# Reading the interface between a minibinder and TsaE

The starting design is a 66-residue, three-helix minibinder that lays its first helix across an acidic patch of the target, the tRNA threonylcarbamoyladenosine biosynthesis protein TsaE from Bacteroidota. All structures and binding outcomes here are computed, not measured.

Target sequence: MNVIFSLDQLEEVAKQIIASNPKKVILFHGEMGVGKTTLIKQLCKTLGVTGATSSPTFSLVNEYEADDNQLVYHFDFYRLNDEVEALDMGVDDYLYSGNWCFIEWAEKIPNLIPETHSVITISLLPDGKRSLTLS

Starting binder: MMTRPQRRRHLRRLPILLPIAEDMSRRQGKSPEEILEGLIEKYEAKGPEHAEVVAVYRAALAIFRQ

Here is the predicted structure of the unmutated complex.
Amino acid sequence: MNVIFSLDQLEEVAKQIIASNPKKVILFHGEMGVGKTTLIKQLCKTLGVTGATSSPTFSLVNEYEADDNQLVYHFDFYRLNDEVEALDMGVDDYLYSGNWCFIEWAEKIPNLIPETHSVITISLLPDGKRSLTLS
Amino acid sequence: MMTRPQRRRHLRRLPILLPIAEDMSRRQGKSPEEILEGLIEKYEAKGPEHAEVVAVYRAALAIFRQ
Repeated sequence: MNVIFSLDQLEEVAKQIIASNPKKVILFHGEMGVGKTTLIKQLCKTLGVTGATSSPTFSLVNEYEADDNQLVYHFDFYRLNDEVEALDMGVDDYLYSGNWCFIEWAEKIPNLIPETHSVITISLLPDGKRSLTLS
Repeated sequence: MMTRPQRRRHLRRLPILLPIAEDMSRRQGKSPEEILEGLIEKYEAKGPEHAEVVAVYRAALAIFRQ
């Protein structure tokens, strides 16, 4: 899946992503400020999450209830010092739970990422639009 | 893979821990054994509620000592 979009189209992009039936473990790549967290908020909304959502700051994961008894785990490993810390918090239990896992900064935990996952990459284009790939 | 009741948590984590310990070994200039010995000491000092984590580290240590 390849799409070029403006941030005002993000709701439709999130719907397209979910409709493509991705793997539930999704890695989000892109520079800070490109819109990763904003897209994750919109994906949560598309999945039926009804409360405020945000990137975890000092806890590495936030948990949300979605529609149909699904859960969404939103990870942000930006502040992770050692990969073993993620293993100690039980990140593998989340990644193999069968629930949605949206992961920012997954390059911090290369040995913990399941072989079965999807990747979303967002790039900022010169005209201010974003380019998104889903693979 | 992690179907209860057939698997214990440490069996899943052990294959993941081995490459992590090797990565830490390369970055810190210590043997994998030294890395794991330090982790065991750290978590034992935190108390018995960490026994499952320590058991995984000890299993990995035994593999590297073979």

On helix 1, binder Arg12 and Arg13 form salt bridges with target Asp92 and Asp93, and Arg9 also pairs with Asp93. Binder Ile16, Leu17, Ile20 and Met24 cover a hydrophobic patch of target Val84, Leu87 and Leu112. Binder Pro19 and Asp23 meet target Asn111, while Arg27 pairs with target Asp82. From helices 2 and 3, Tyr43 and Tyr57 hydrogen-bond to target Asp88.

Every substitution is in the binder. Each mutant is built on and compared with the reference, the best design so far.

## Arg13Ser + Asp23Asn

Q: What happens when two charged residues on helix 1 turn neutral?

A: Arg13Ser + Asp23Asn is predicted to weaken binding. No reliable pose emerges, but serine is probably too short to replace arginine at target Asp92 and Asp93, and it offers no positive charge.

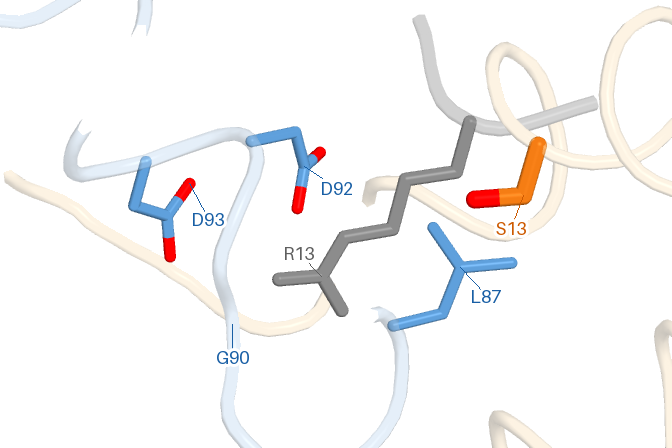
Arg13Ser near target Leu87, Asp92 and Asp93, with the old side chain gray, the new one orange and target residues blue. Dashes in these pictures mark polar contacts in a single prediction; the text goes by what most predictions agree on, which may be fewer bonds.

## Arg13Lys + Leu17Gln

Q: Can lysine and glutamine serve beside target Leu87?

A: Arg13Lys + Leu17Gln ranks lower, and its placement is uncertain. Lysine keeps the charge with less reach, while polar glutamine may suit target Leu87 less well than leucine does.

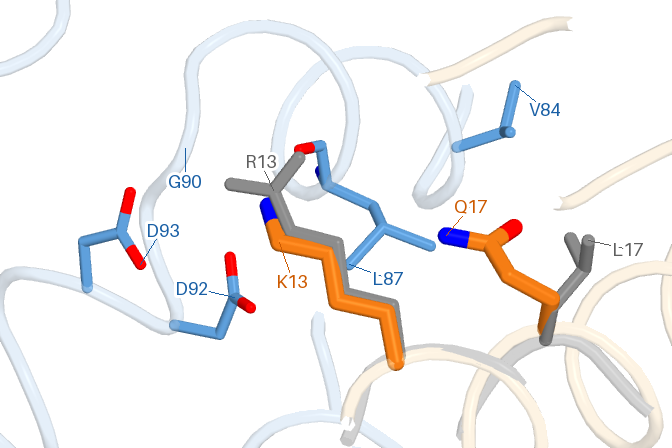
Arg13Lys + Leu17Gln overlaid on the reference pose, near target Leu87, Asp92 and Asp93.

## Ile20Tyr + Tyr57Asn

Q: What if helix 1 gains an aromatic ring and helix 3 gives one up?

A: Computed binding goes down with Ile20Tyr + Tyr57Asn. With no dependable pose, the reasons are guesses: tyrosine may crowd the space among target Glu83, Val84 and Asn111, and asparagine may fall short of target Asp88.

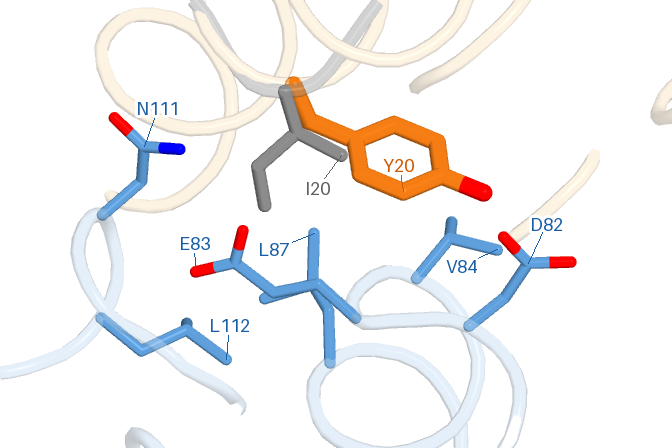
Ile20Tyr overlaid on the reference pose, near target Glu83, Val84 and Asn111.

## Pro19Ser + Val56Thr

Q: How do small hydroxyl side chains fare in helices 1 and 3?

A: Pro19Ser + Val56Thr is predicted to bind far more tightly and becomes the reference. Ser19 rests against target Asn111 as proline did, and position 56 has no stable target contact either way. Target Asp88 now hydrogen-bonds to the binder's loop residue His50 instead of Tyr43 and Tyr57, and binder Arg9 loses its salt bridge. Replacing proline may let helix 1 settle better, though neither substitution is tested alone.

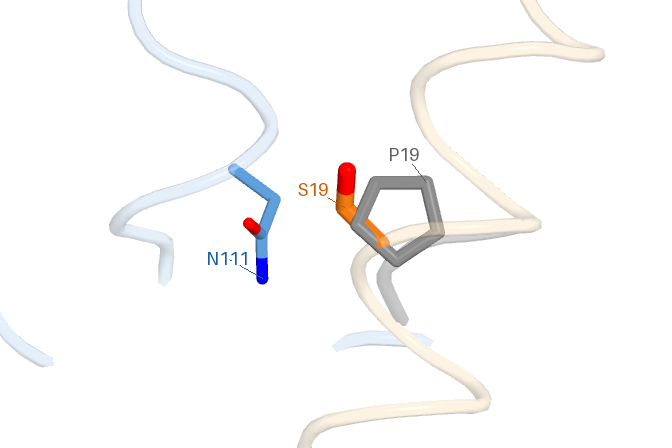
Pro19Ser beside target Asn111.

## Arg9Ala + His50Arg

Q: What does moving an arginine from helix 1 to the loop do?

A: Arg9Ala + His50Arg comes out far behind in the prediction, without a trustworthy pose. Arg9 only grazes target Asp93 in the reference, so disturbing the hydrogen bond from His50 to target Asp88 may be the greater cost.

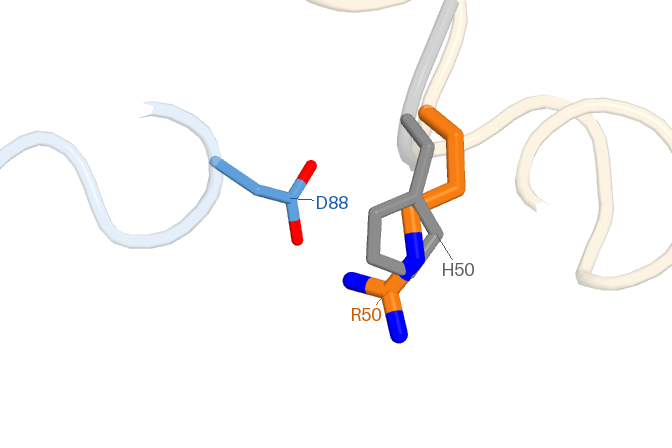
His50Arg overlaid on the reference pose, near target Asp88.

## Ser19Pro + Asp23Ser

Q: What if two neighbours of target Asn111 change together?

A: Ser19Pro + Asp23Ser ranks much lower and cannot be placed reliably. Proline may strain helix 1, while serine may miss the hydrogen bond that Asp23 makes to target Asn111.

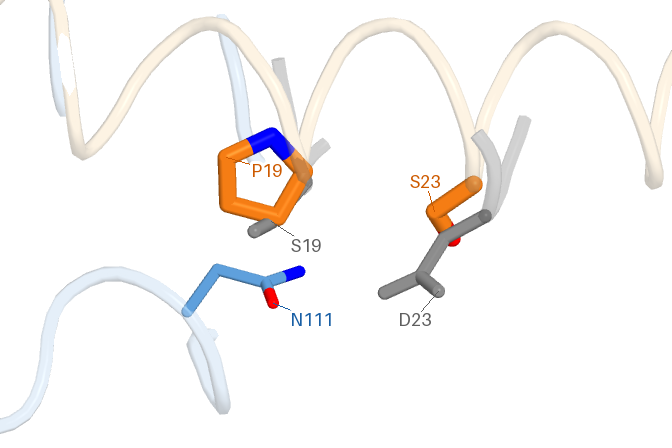
Ser19Pro + Asp23Ser beside target Asn111.

## Pro5Ala + Ser19Pro

Q: Does it matter where helix 1 carries a proline?

A: Pro5Ala + Ser19Pro is predicted to bind more weakly. Position 5 makes no lasting target contact, and Pro19 still meets target Asn111. Binder Ile20 and Met24 gain contact with target Val84, but His50 loses its hydrogen bond to target Asp88, suggesting a change in how the binder sits.

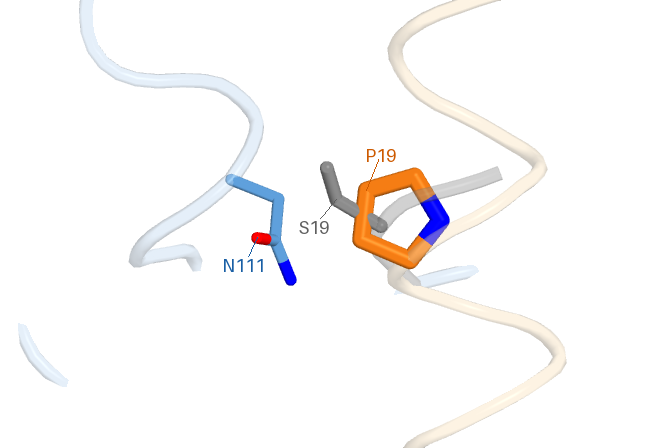
Ser19Pro beside target Asn111.

## Arg13Val + Val53Lys

Q: Can a positive charge move from helix 1 to helix 3?

A: Arg13Val + Val53Lys lowers computed binding. Val13 still touches target Leu87 but cannot pair with Asp92 or Asp93, and binder Arg9 picking up those salt bridges apparently does not compensate. Lys53 only brushes target Asp88, where valine sat snugly, and binder His50 loses its hydrogen bond there.

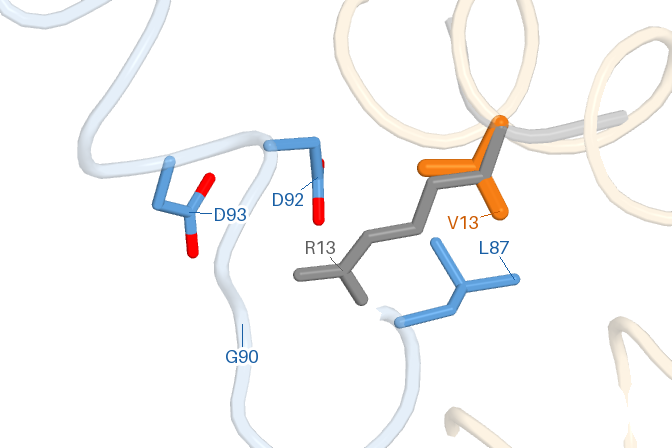
Arg13Val near target Leu87, Asp92 and Asp93.

## Arg9Gln + Arg12Val

Q: What follows from neutralizing two arginines early in helix 1?

A: Arg9Gln + Arg12Val is predicted to weaken binding greatly. Neither new residue holds on to the target, so Arg12's salt bridges to target Asp92 and Asp93 vanish along with its contact with Tyr96. The binder shifts, bringing its Pro5 against target Asp93 and Tyr94, as if an anchor has been released.

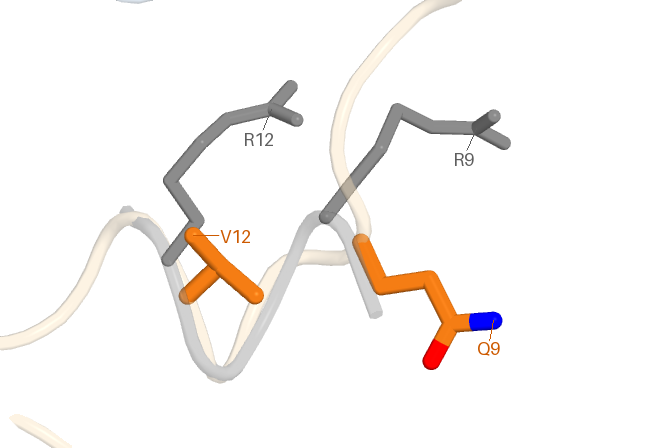
Arg9Gln + Arg12Val, with the old binder overlaid on the new pose.

## Asp23Ala + Met24Ala

Q: How does a pair of alanines do late in helix 1?

A: Computed binding drops sharply with Asp23Ala + Met24Ala. Ala23 removes a like charge near target Glu83, but also the hydrogen bond to target Asn111, which may matter more. Ala24 gains contact with target Val84, while binder Arg12 lies less closely against target Asp92.

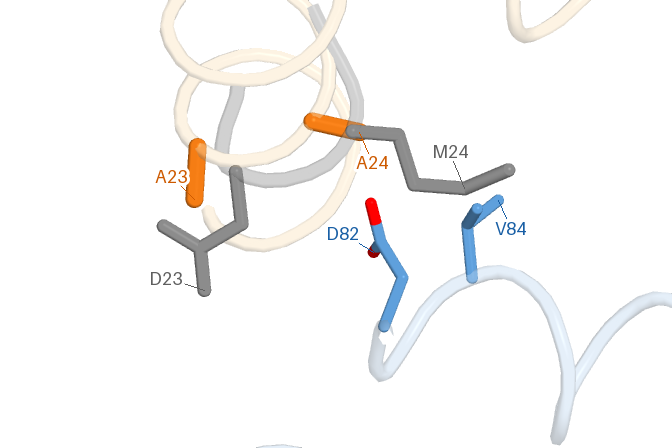
Asp23Ala + Met24Ala near target Asp82 and Val84, with the old binder overlaid on the new pose.

## Arg13Ser + Ala21Val

Q: What about shrinking one helix 1 side chain and enlarging another?

A: Arg13Ser + Ala21Val ranks far lower, with its pose unresolved. Ala21 has no regular target partner, so losing Arg13's salt bridges is the likelier cause, although branched valine could also unsettle the helix.

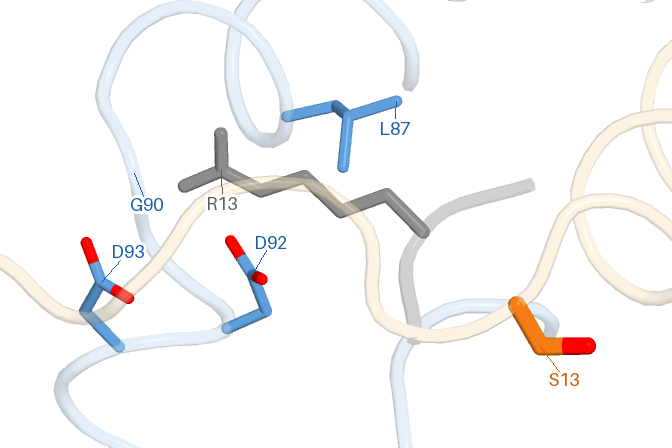
Arg13Ser overlaid on the reference pose, near target Leu87, Asp92 and Asp93.

## Leu17Arg + Asp23Phe

Q: What if a hydrophobic position becomes charged, and a charged one hydrophobic?

A: Leu17Arg + Asp23Phe is predicted to bind much more weakly. No convincing pose results, but arginine would bring charge to hydrophobic target Leu87, and phenylalanine's ring cannot replace the hydrogen bond to target Asn111.

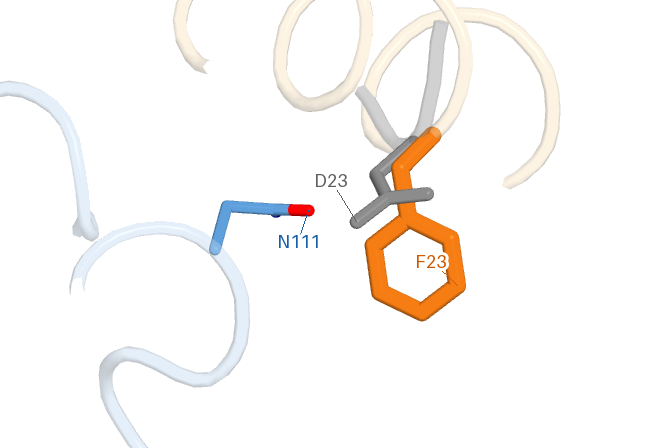
Asp23Phe overlaid on the reference pose, near target Asn111.

## Pro5Ala + His10Phe

Q: Do helix 1 positions outside the interface matter?

A: Pro5Ala + His10Phe comes out ahead in the prediction and is carried forward as the reference. Neither position engages the target consistently before or after, so contacts do not explain the gain. A better-formed helix is one possibility.

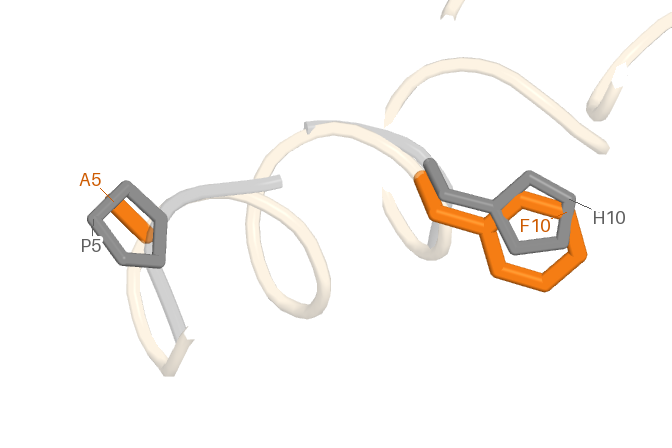
Pro5Ala + His10Phe, with no target residue close enough to draw.

## Arg27His + Tyr57Trp

Q: How do new rings fare at two lightly engaged positions?

A: Arg27His + Tyr57Trp ranks lower. His27 gives up arginine's faint contact with target Asp82. Tyr57 only skims target Val84 and Asp88, whereas tryptophan settles against Val84, as does binder Tyr43. These contacts offer no clear reason for the decline.

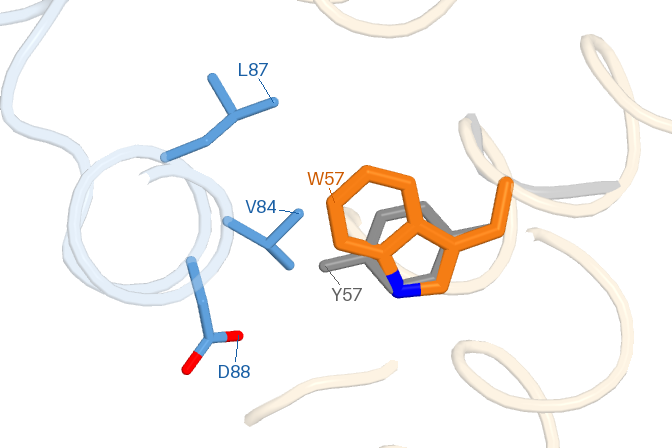
Tyr57Trp near target Val84, Leu87 and Asp88.

## Arg13Phe + Glu41Arg

Q: What if position 13 turns aromatic while helix 2 gains an arginine?

A: Arg13Phe + Glu41Arg falls far behind in the prediction and has no well-defined pose. Phenylalanine might cover target Leu87 but cannot form salt bridges with Asp92 and Asp93. Glu41 lacks a stable target contact, leaving its part unclear.

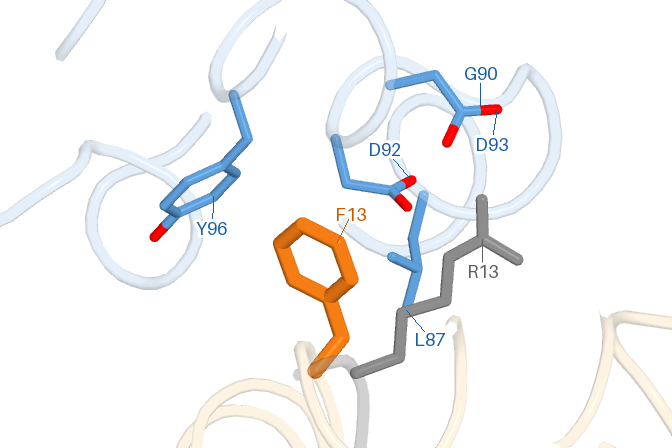
Arg13Phe near target Leu87, Asp92, Asp93 and Tyr96.

## Arg12Val + Tyr43His

Q: Can smaller side chains serve opposite the target's aspartates?

A: With Arg12Val + Tyr43His, computed binding goes down steeply. Val12 keeps contact with target Tyr96 but loses the salt bridges to Asp92 and Asp93, probably the main cost. His43 adds a hydrogen bond to target Asp88, while binder His50 loses its own and Val53 leaves that residue.

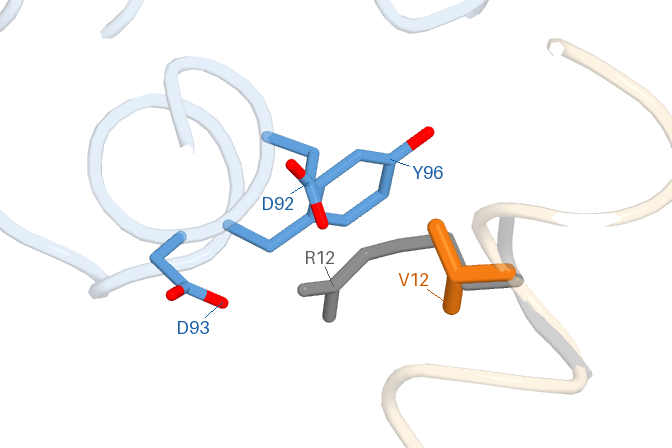
Arg12Val near target Asp92, Asp93 and Tyr96.

## Arg13Lys + Ser19Ala

Q: What do two conservative substitutions on helix 1 do?

A: Arg13Lys + Ser19Ala is predicted to weaken binding. Lysine still touches target Leu87 and pairs with Asp92, but misses Asp93, suggesting that arginine's broad guanidinium group spans the pair better. Ala19 stays against target Asn111, while binder His50 loses its hydrogen bond to target Asp88 and Val53 its contact there.

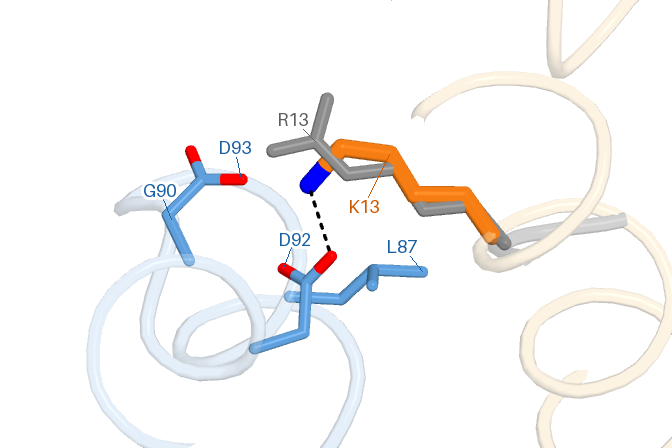
Arg13Lys near target Leu87, Asp92 and Asp93.

## Arg13Asp + Tyr57Phe

Q: What comes of reversing a charge and removing a hydroxyl?

A: Arg13Asp + Tyr57Phe ranks lower. Asp13 still meets target Leu87, but the salt bridges give way to a negative charge beside target Asp92, which is likely repulsive. Binder Phe57 and Tyr43 close in on target Val84, apparently without making up the difference.

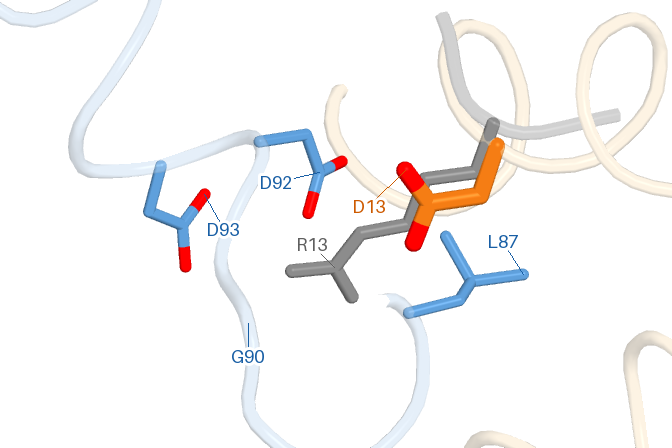
Arg13Asp near target Leu87, Asp92 and Asp93.

## Arg27Glu + Tyr57Ala

Q: What comes of reversing a different charge and removing the whole ring?

A: Arg27Glu + Tyr57Ala is predicted to strengthen binding and becomes the reference. Both positions lose their marginal target contacts. Meanwhile binder Lys42 forms a salt bridge with target Asp82, Tyr43 meets target Val84, and Ile16 reaches target Leu87. Removing Arg27 may free Asp82 for Lys42, and alanine may give helix 2 room, but the effects cannot be separated.

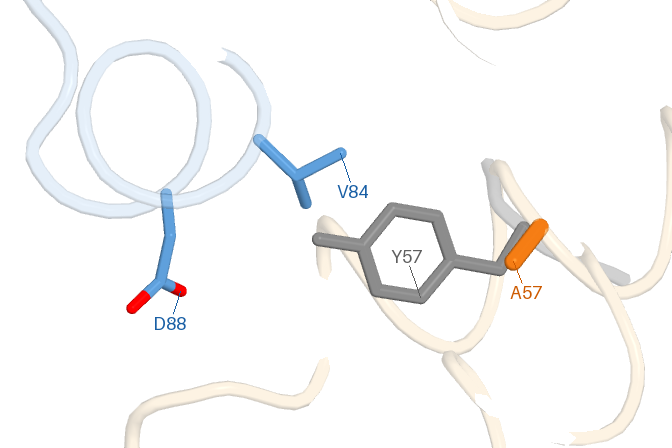
Tyr57Ala near target Val84 and Asp88.

## The final design

The best design combines Pro5Ala + His10Phe + Pro19Ser + Arg27Glu + Val56Thr + Tyr57Ala. It ranks far higher than the start, and its interface is predicted with confidence.

Final binder: MMTRAQRRRFLRRLPILLSIAEDMSREQGKSPEEILEGLIEKYEAKGPEHAEVVATARAALAIFRQ

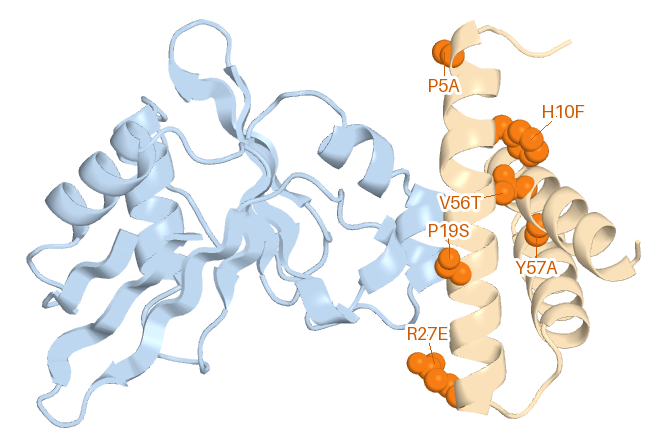
The final complex, with the target pale blue, the binder pale orange and side chains that differ from the start as orange spheres.

## What TsaE wants from a binder

The predictions most consistently favor arginines at binder positions 12 and 13, pairing with target Asp92 and Asp93 while lying against Tyr96 and Leu87. Every mutant that replaces either ranks lower, even with lysine at 13, although each also carries another substitution.

They also favor aliphatic side chains at binder positions 16, 17 and 20, over target Leu87, Asn111 and Leu112. Beside Asn111, the preferred binder residues are serine at 19 and a hydrogen-bonding aspartate at 23, despite nearby target Glu83. Binder Leu39 and Tyr43 cover target Val84, Lys42 supplies a positive charge for target Asp82, and His50 hydrogen-bonds to target Asp88 with Val53 alongside. Position 57 can be small, at least together with Glu27.

The modelled results argue against proline at 19, polar or charged residues at 17, and bulky replacements at 20 or 50. They also caution against trading the central salt bridges for extra hydrophobic contact, since several mutants gain packing on target Val84 and still come out behind.